Engineer: The target is an RNase III domain-containing protein from Agaricineae: MQRSVVALIHSRDFSFALPPLTQRAWPMLCDDLDRERLEFLGDALIGSAISEILFHCRPNEGPGFYTNARMVLVANSTFAHLMQKVGLFELCGTAKKAGDAFETVLAAFHHEFGPQAFQTYLRKSFSPLIESVGSACDRYQCV
The starting nanobody, numbered sequentially, is: QVQLQESGGGLVQPGGSLRLSCAASGTEHLLPAIGWYRQAPGKERELVASIVLFTIIKYAESVEGRFTISRDNVKNTLYLQMNSLKPEDTAMYYCRDYTTKSWGQGTQVTVSS

Analyst: All structures here are computed, and each change in binding reflects a model's assessment of the interface rather than a measurement.

Engineer: What does E28T do in the binder's CDR1?

Analyst: It is predicted to be harmless. Glutamate only grazes target L21 and T22, and threonine grazes T22, so the charge seems to matter little. The starting design remains the running best.

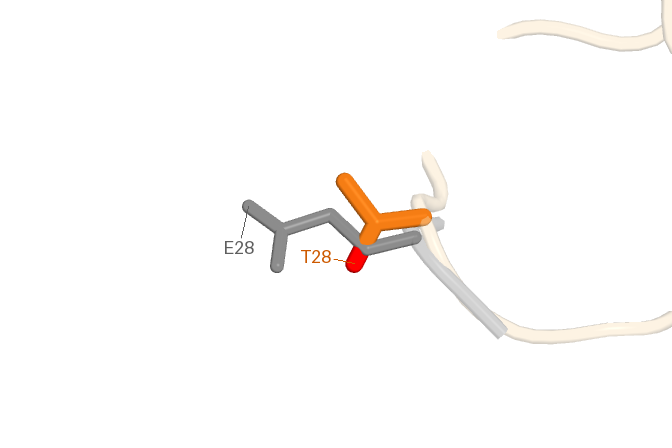
E28T, with no target residue near enough to draw; close-ups show old side chains in gray, new ones in orange and target residues in blue. These views use one predicted model apiece and draw its polar contacts as dashes; only those that persist from model to model count as bonds in the text.

Engineer: And S50H in CDR2?

Analyst: It ranks about level and is not kept. Histidine meets target L91 as serine does. Binder L30 gains target Q23, while binder K58 loses its hydrogen bond to the target's E90 backbone and binder Y98 leaves target L88.

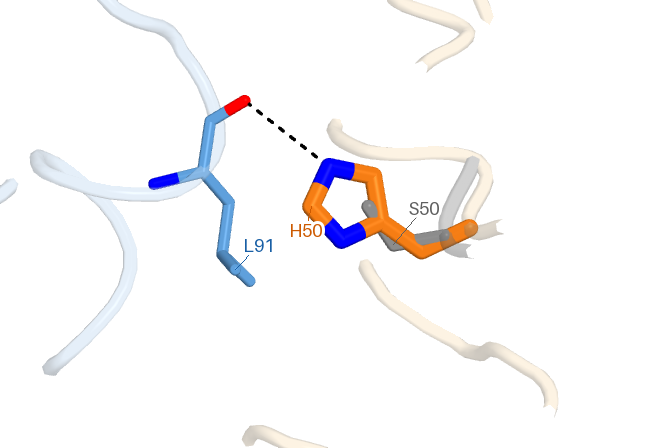
S50H beside target L91.

Engineer: What about V52D, in the same loop?

Analyst: The predicted effect is negative. Valine rests against target L91, whereas with aspartate the binder cannot be placed reliably. A charge against that leucine is probably costly.

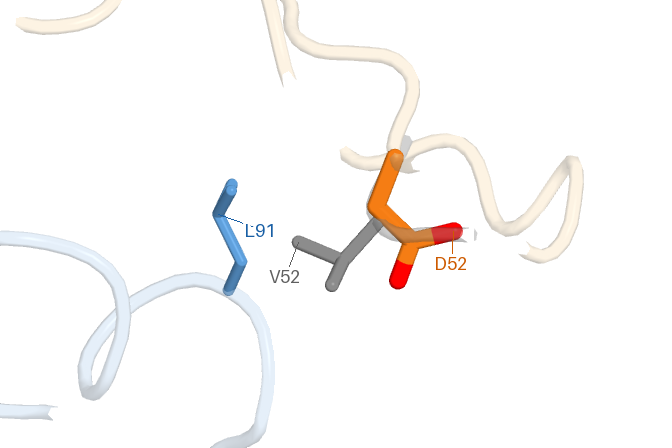
V52D with target L91.

Engineer: How does H29V fare in CDR1?

Analyst: The ranking hardly moves, so histidine stays. Valine gives up target P20 and merely brushes L21, T22 and Q23. Elsewhere, binder L53 reaches target L29 and framework N73 reaches target C30.

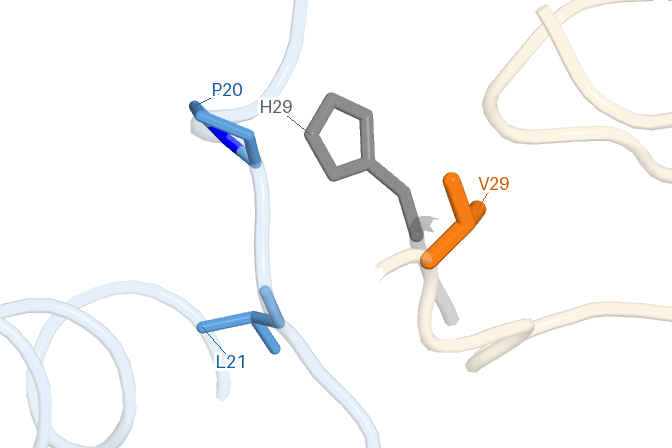
H29V near target P20 and L21.

Engineer: And L53E in CDR2?

Analyst: It is disfavored by the calculation. Leucine lies against target A101 and V105, a nonpolar helical surface that likely suits a carboxylate poorly. With glutamate, the modelled placement is too uncertain to read contacts from.

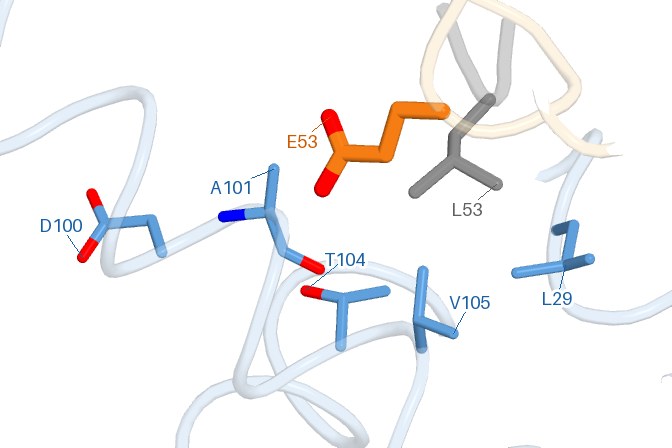
L53E with target L29, D100, A101, T104 and V105.

Engineer: What happens with E28T+L53I+T55S?

Analyst: This candidate ranks higher and becomes the running best. Binder T28 remains peripheral. I53 keeps target V105 and trades A101 for L29, while S55 still touches target R35 but lacks threonine's hydrogen bond to it. Binder I56 also gains target K97. E28T is neutral alone, which points toward the CDR2 pair, but this comparison cannot apportion the credit.

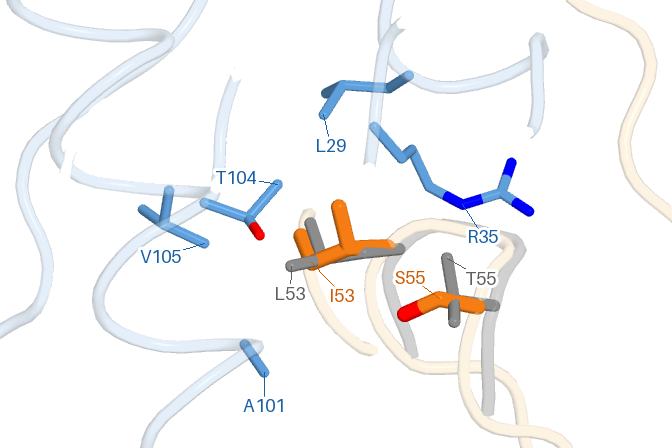
L53I+T55S among target L29, R35, A101, T104 and V105.

Engineer: On that background, what does Y98F do in CDR3?

Analyst: It is predicted to be helpful and is carried forward. Tyrosine contacts target L88 and L91, and phenylalanine here only L91, so added contact is not the explanation. Shedding a polar hydroxyl beside these leucines may be.

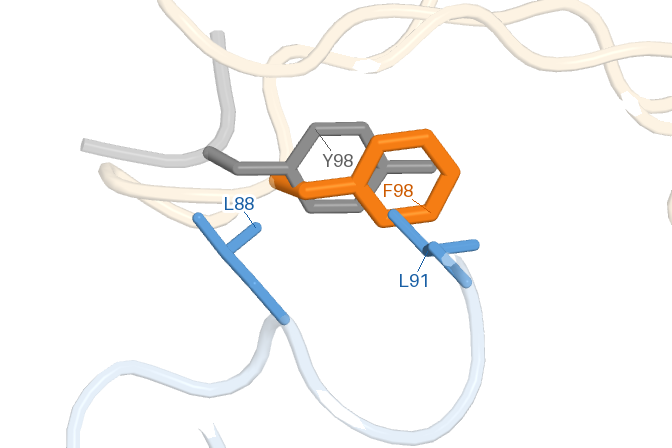
Y98F beside target L88 and L91.

Engineer: And F54L in CDR2?

Analyst: The predicted effect is neutral, and phenylalanine stays. Leucine loses target C30 but retains W26 and L29, so an aliphatic side chain appears adequate there.

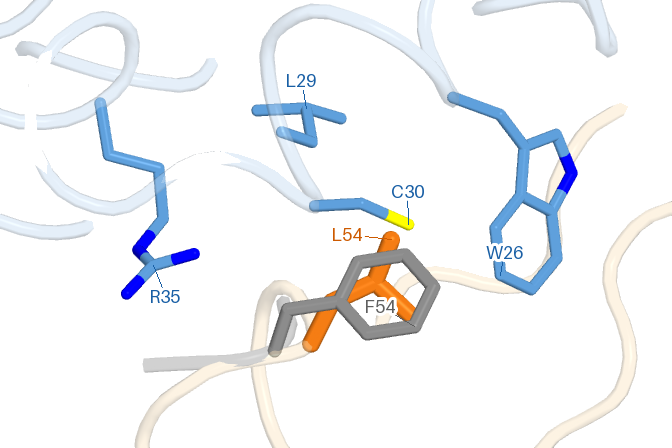
F54L with target W26, L29, C30 and R35.

Engineer: What about S55W next door?

Analyst: It is expected to reduce affinity. Serine touches only target R35, while tryptophan also spreads over L29, A101, T104 and V105. Binder F54 gains contacts too, but I56 loses target C92, and K58's hydrogen bond moves from the target's E90 backbone to that of L91. The bulk may disturb the rest of CDR2.

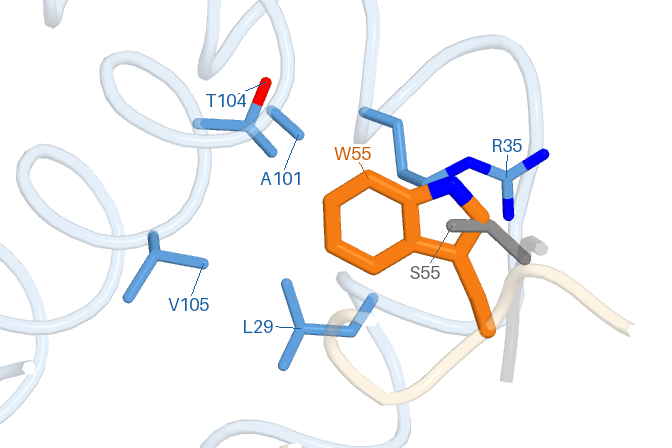
S55W with target L29, R35, A101, T104 and V105, the old binder overlaid on the new pose.

Engineer: How does L30I compare, in CDR1?

Analyst: It ranks about the same and is set aside. Both residues form a backbone-to-backbone hydrogen bond with target L21 and nestle against L21, T22 and W26. Isoleucine adds Q23 and A25 without evident benefit.

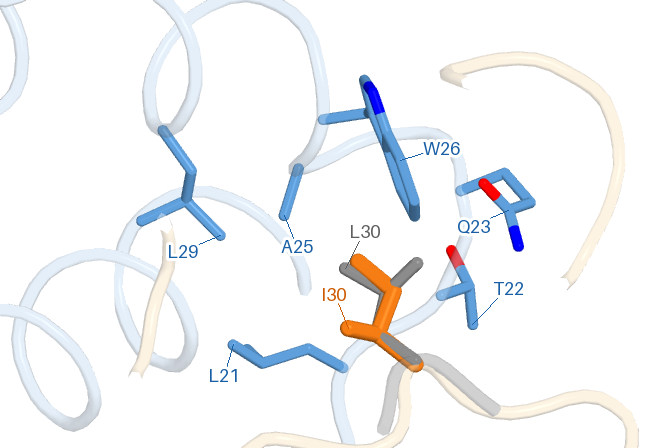
L30I among target L21, T22, Q23, A25, W26 and L29.

Engineer: And H29M?

Analyst: The calculation is indifferent, leaving the running best unchanged. Methionine exchanges target P20 for T22, and binder F98 picks up target L88. Together with the valine result, this suggests a tolerant position.

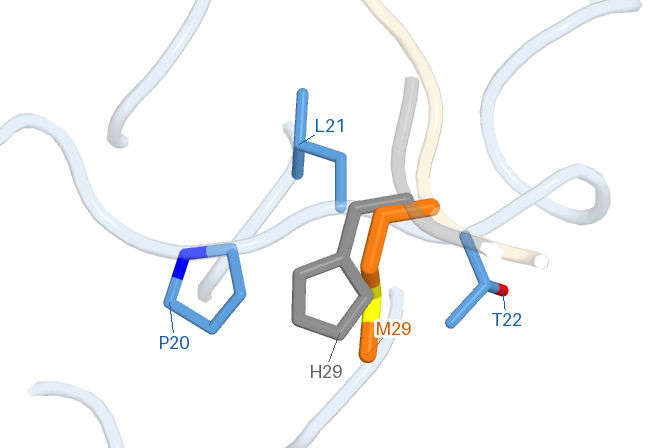
H29M near target P20, L21 and T22.

Engineer: What does K58T do in CDR2?

Analyst: It is predicted to be harmful. Lysine hydrogen-bonds to the backbone of target E90, whereas threonine bonds to that of L91. Lysine's reach or positive charge may suit this spot, although the contacts cannot separate the two.

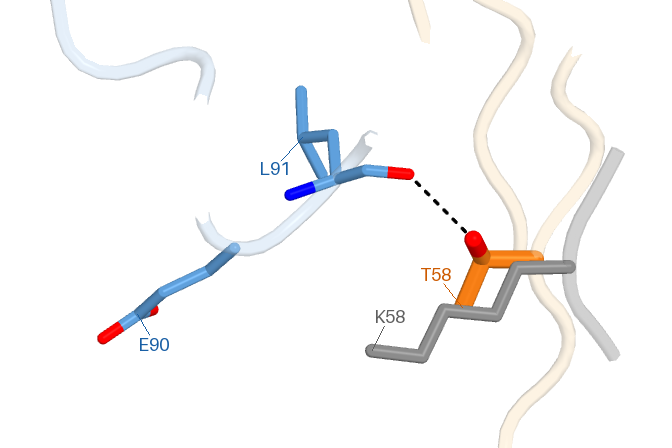
K58T beside target E90 and L91.

Engineer: And P32I in CDR1?

Analyst: The predicted effect is strongly positive, giving a new running best. Proline scarcely reaches target L18, while isoleucine settles against V105. Binder I53 shifts from V105 to T104, and binder L30 gains target A25. Better coverage of the nonpolar surface is a plausible reason, though removing proline may also free the loop's backbone.

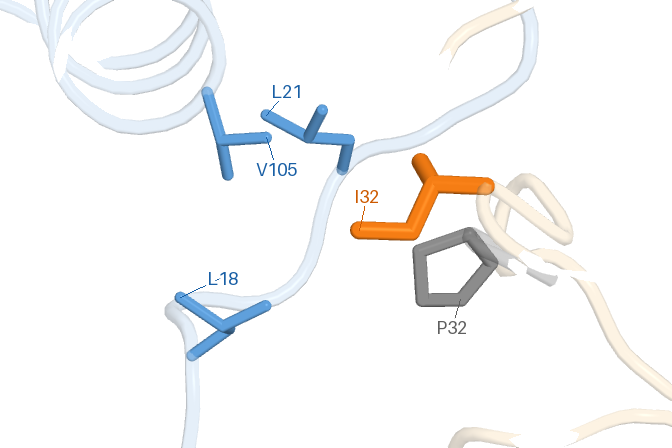
P32I with target L18, L21 and V105.

Engineer: What about F98L in CDR3?

Analyst: That candidate ranks lower. In the running best, phenylalanine spans target L88 and L91, but leucine reaches only L91. The broader ring probably covers this pair better.

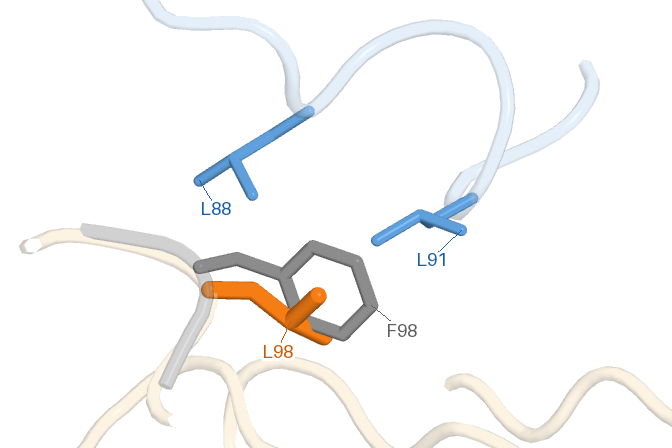
F98L beside target L88 and L91.

Engineer: How does F54W fare?

Analyst: It is expected to enhance affinity and joins the running best. Tryptophan meets the same target residues as phenylalanine: W26, L29 and C30. Binder L30 gains target Q23, and framework N73 loses a hydrogen bond to target W26. The larger ring may bury more of this patch, though leucine's neutral result shows that size is not a simple rule.

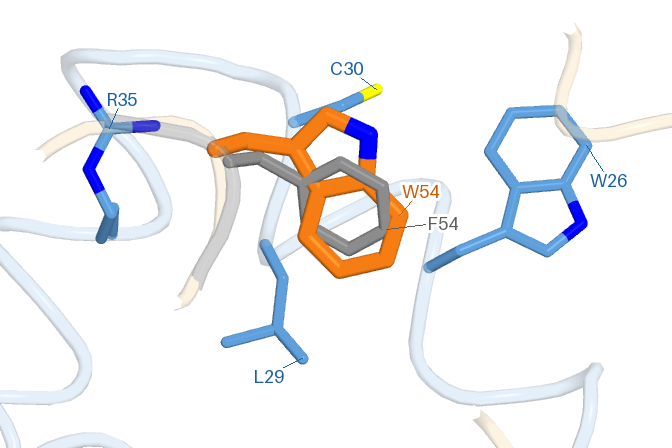
F54W with target W26, L29, C30 and R35.

Engineer: And V52T?

Analyst: The calculation strongly disfavors it. Threonine still touches target L91, but the binder shifts: its I32 moves from target V105 to L18, and its L30 loses target Q23 and A25. Threonine is nearly valine's shape, so, as with aspartate, polarity is the likely problem.

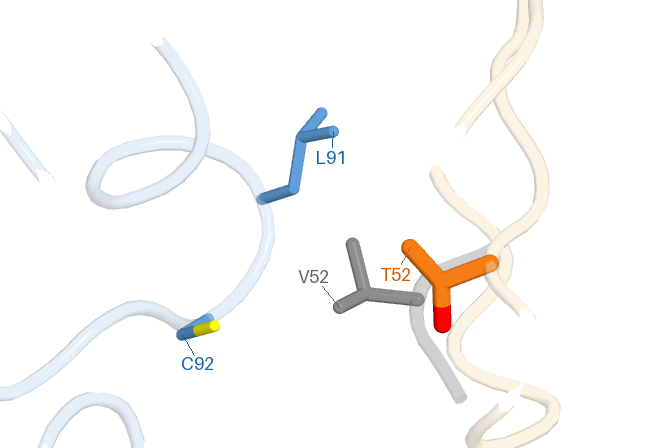
V52T near target L91 and C92.

Engineer: What happens with I53L, restoring the original residue?

Analyst: It ranks far lower. Isoleucine sits against target R35, A101 and T104, whereas leucine only skims W26, C92, A101 and V105. Binder W54 moves off target W26 and onto isoleucine's former partners. In this background, isoleucine's branching near the backbone seems to keep the loop seated.

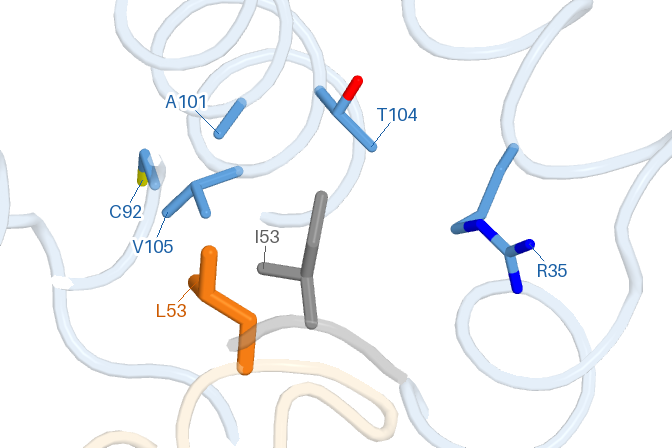
I53L among target R35, C92, A101, T104 and V105.

Engineer: Which design is best overall?

Analyst: The one with E28T+P32I+L53I+F54W+T55S+Y98F, which ranks far above the start and has a confidently predicted interface: QVQLQESGGGLVQPGGSLRLSCAASGTTHLLIAIGWYRQAPGKERELVASIVIWSIIKYAESVEGRFTISRDNVKNTLYLQMNSLKPEDTAMYYCRDFTTKSWGQGTQVTVSS

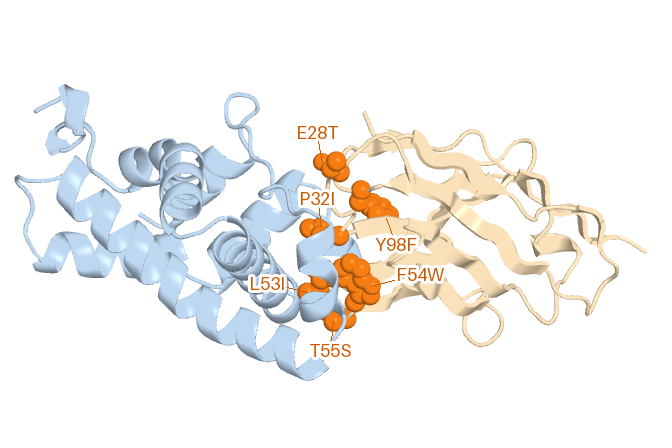
The final complex, with the target pale blue, the binder pale orange and the side chains that differ from the start as orange spheres.

Engineer: So what does this target want from a binder?

Analyst: The predictions favor well-fitted hydrophobic side chains. On the binder, that means isoleucine at 32 against target V105, isoleucine at 53 against target R35, A101 and T104, and tryptophan at 54 over target W26, L29 and C30. Valine at 52 suits target L91, and phenylalanine at 98 suits L88 and L91.

Binder position 30 takes leucine or isoleucine, with its backbone bonded to target L21, and lysine at 58 is preferred for its reach to the target's E90 backbone. Binder positions 28, 29 and 50 tolerate the changes tried.

The predictions argue against polarity at binder position 52, negative charge at 53, leucine at 53 once I32 and W54 are present, a bulky ring at 55, and shortening 58 or 98. Touching more of the target does not by itself raise a design's rank.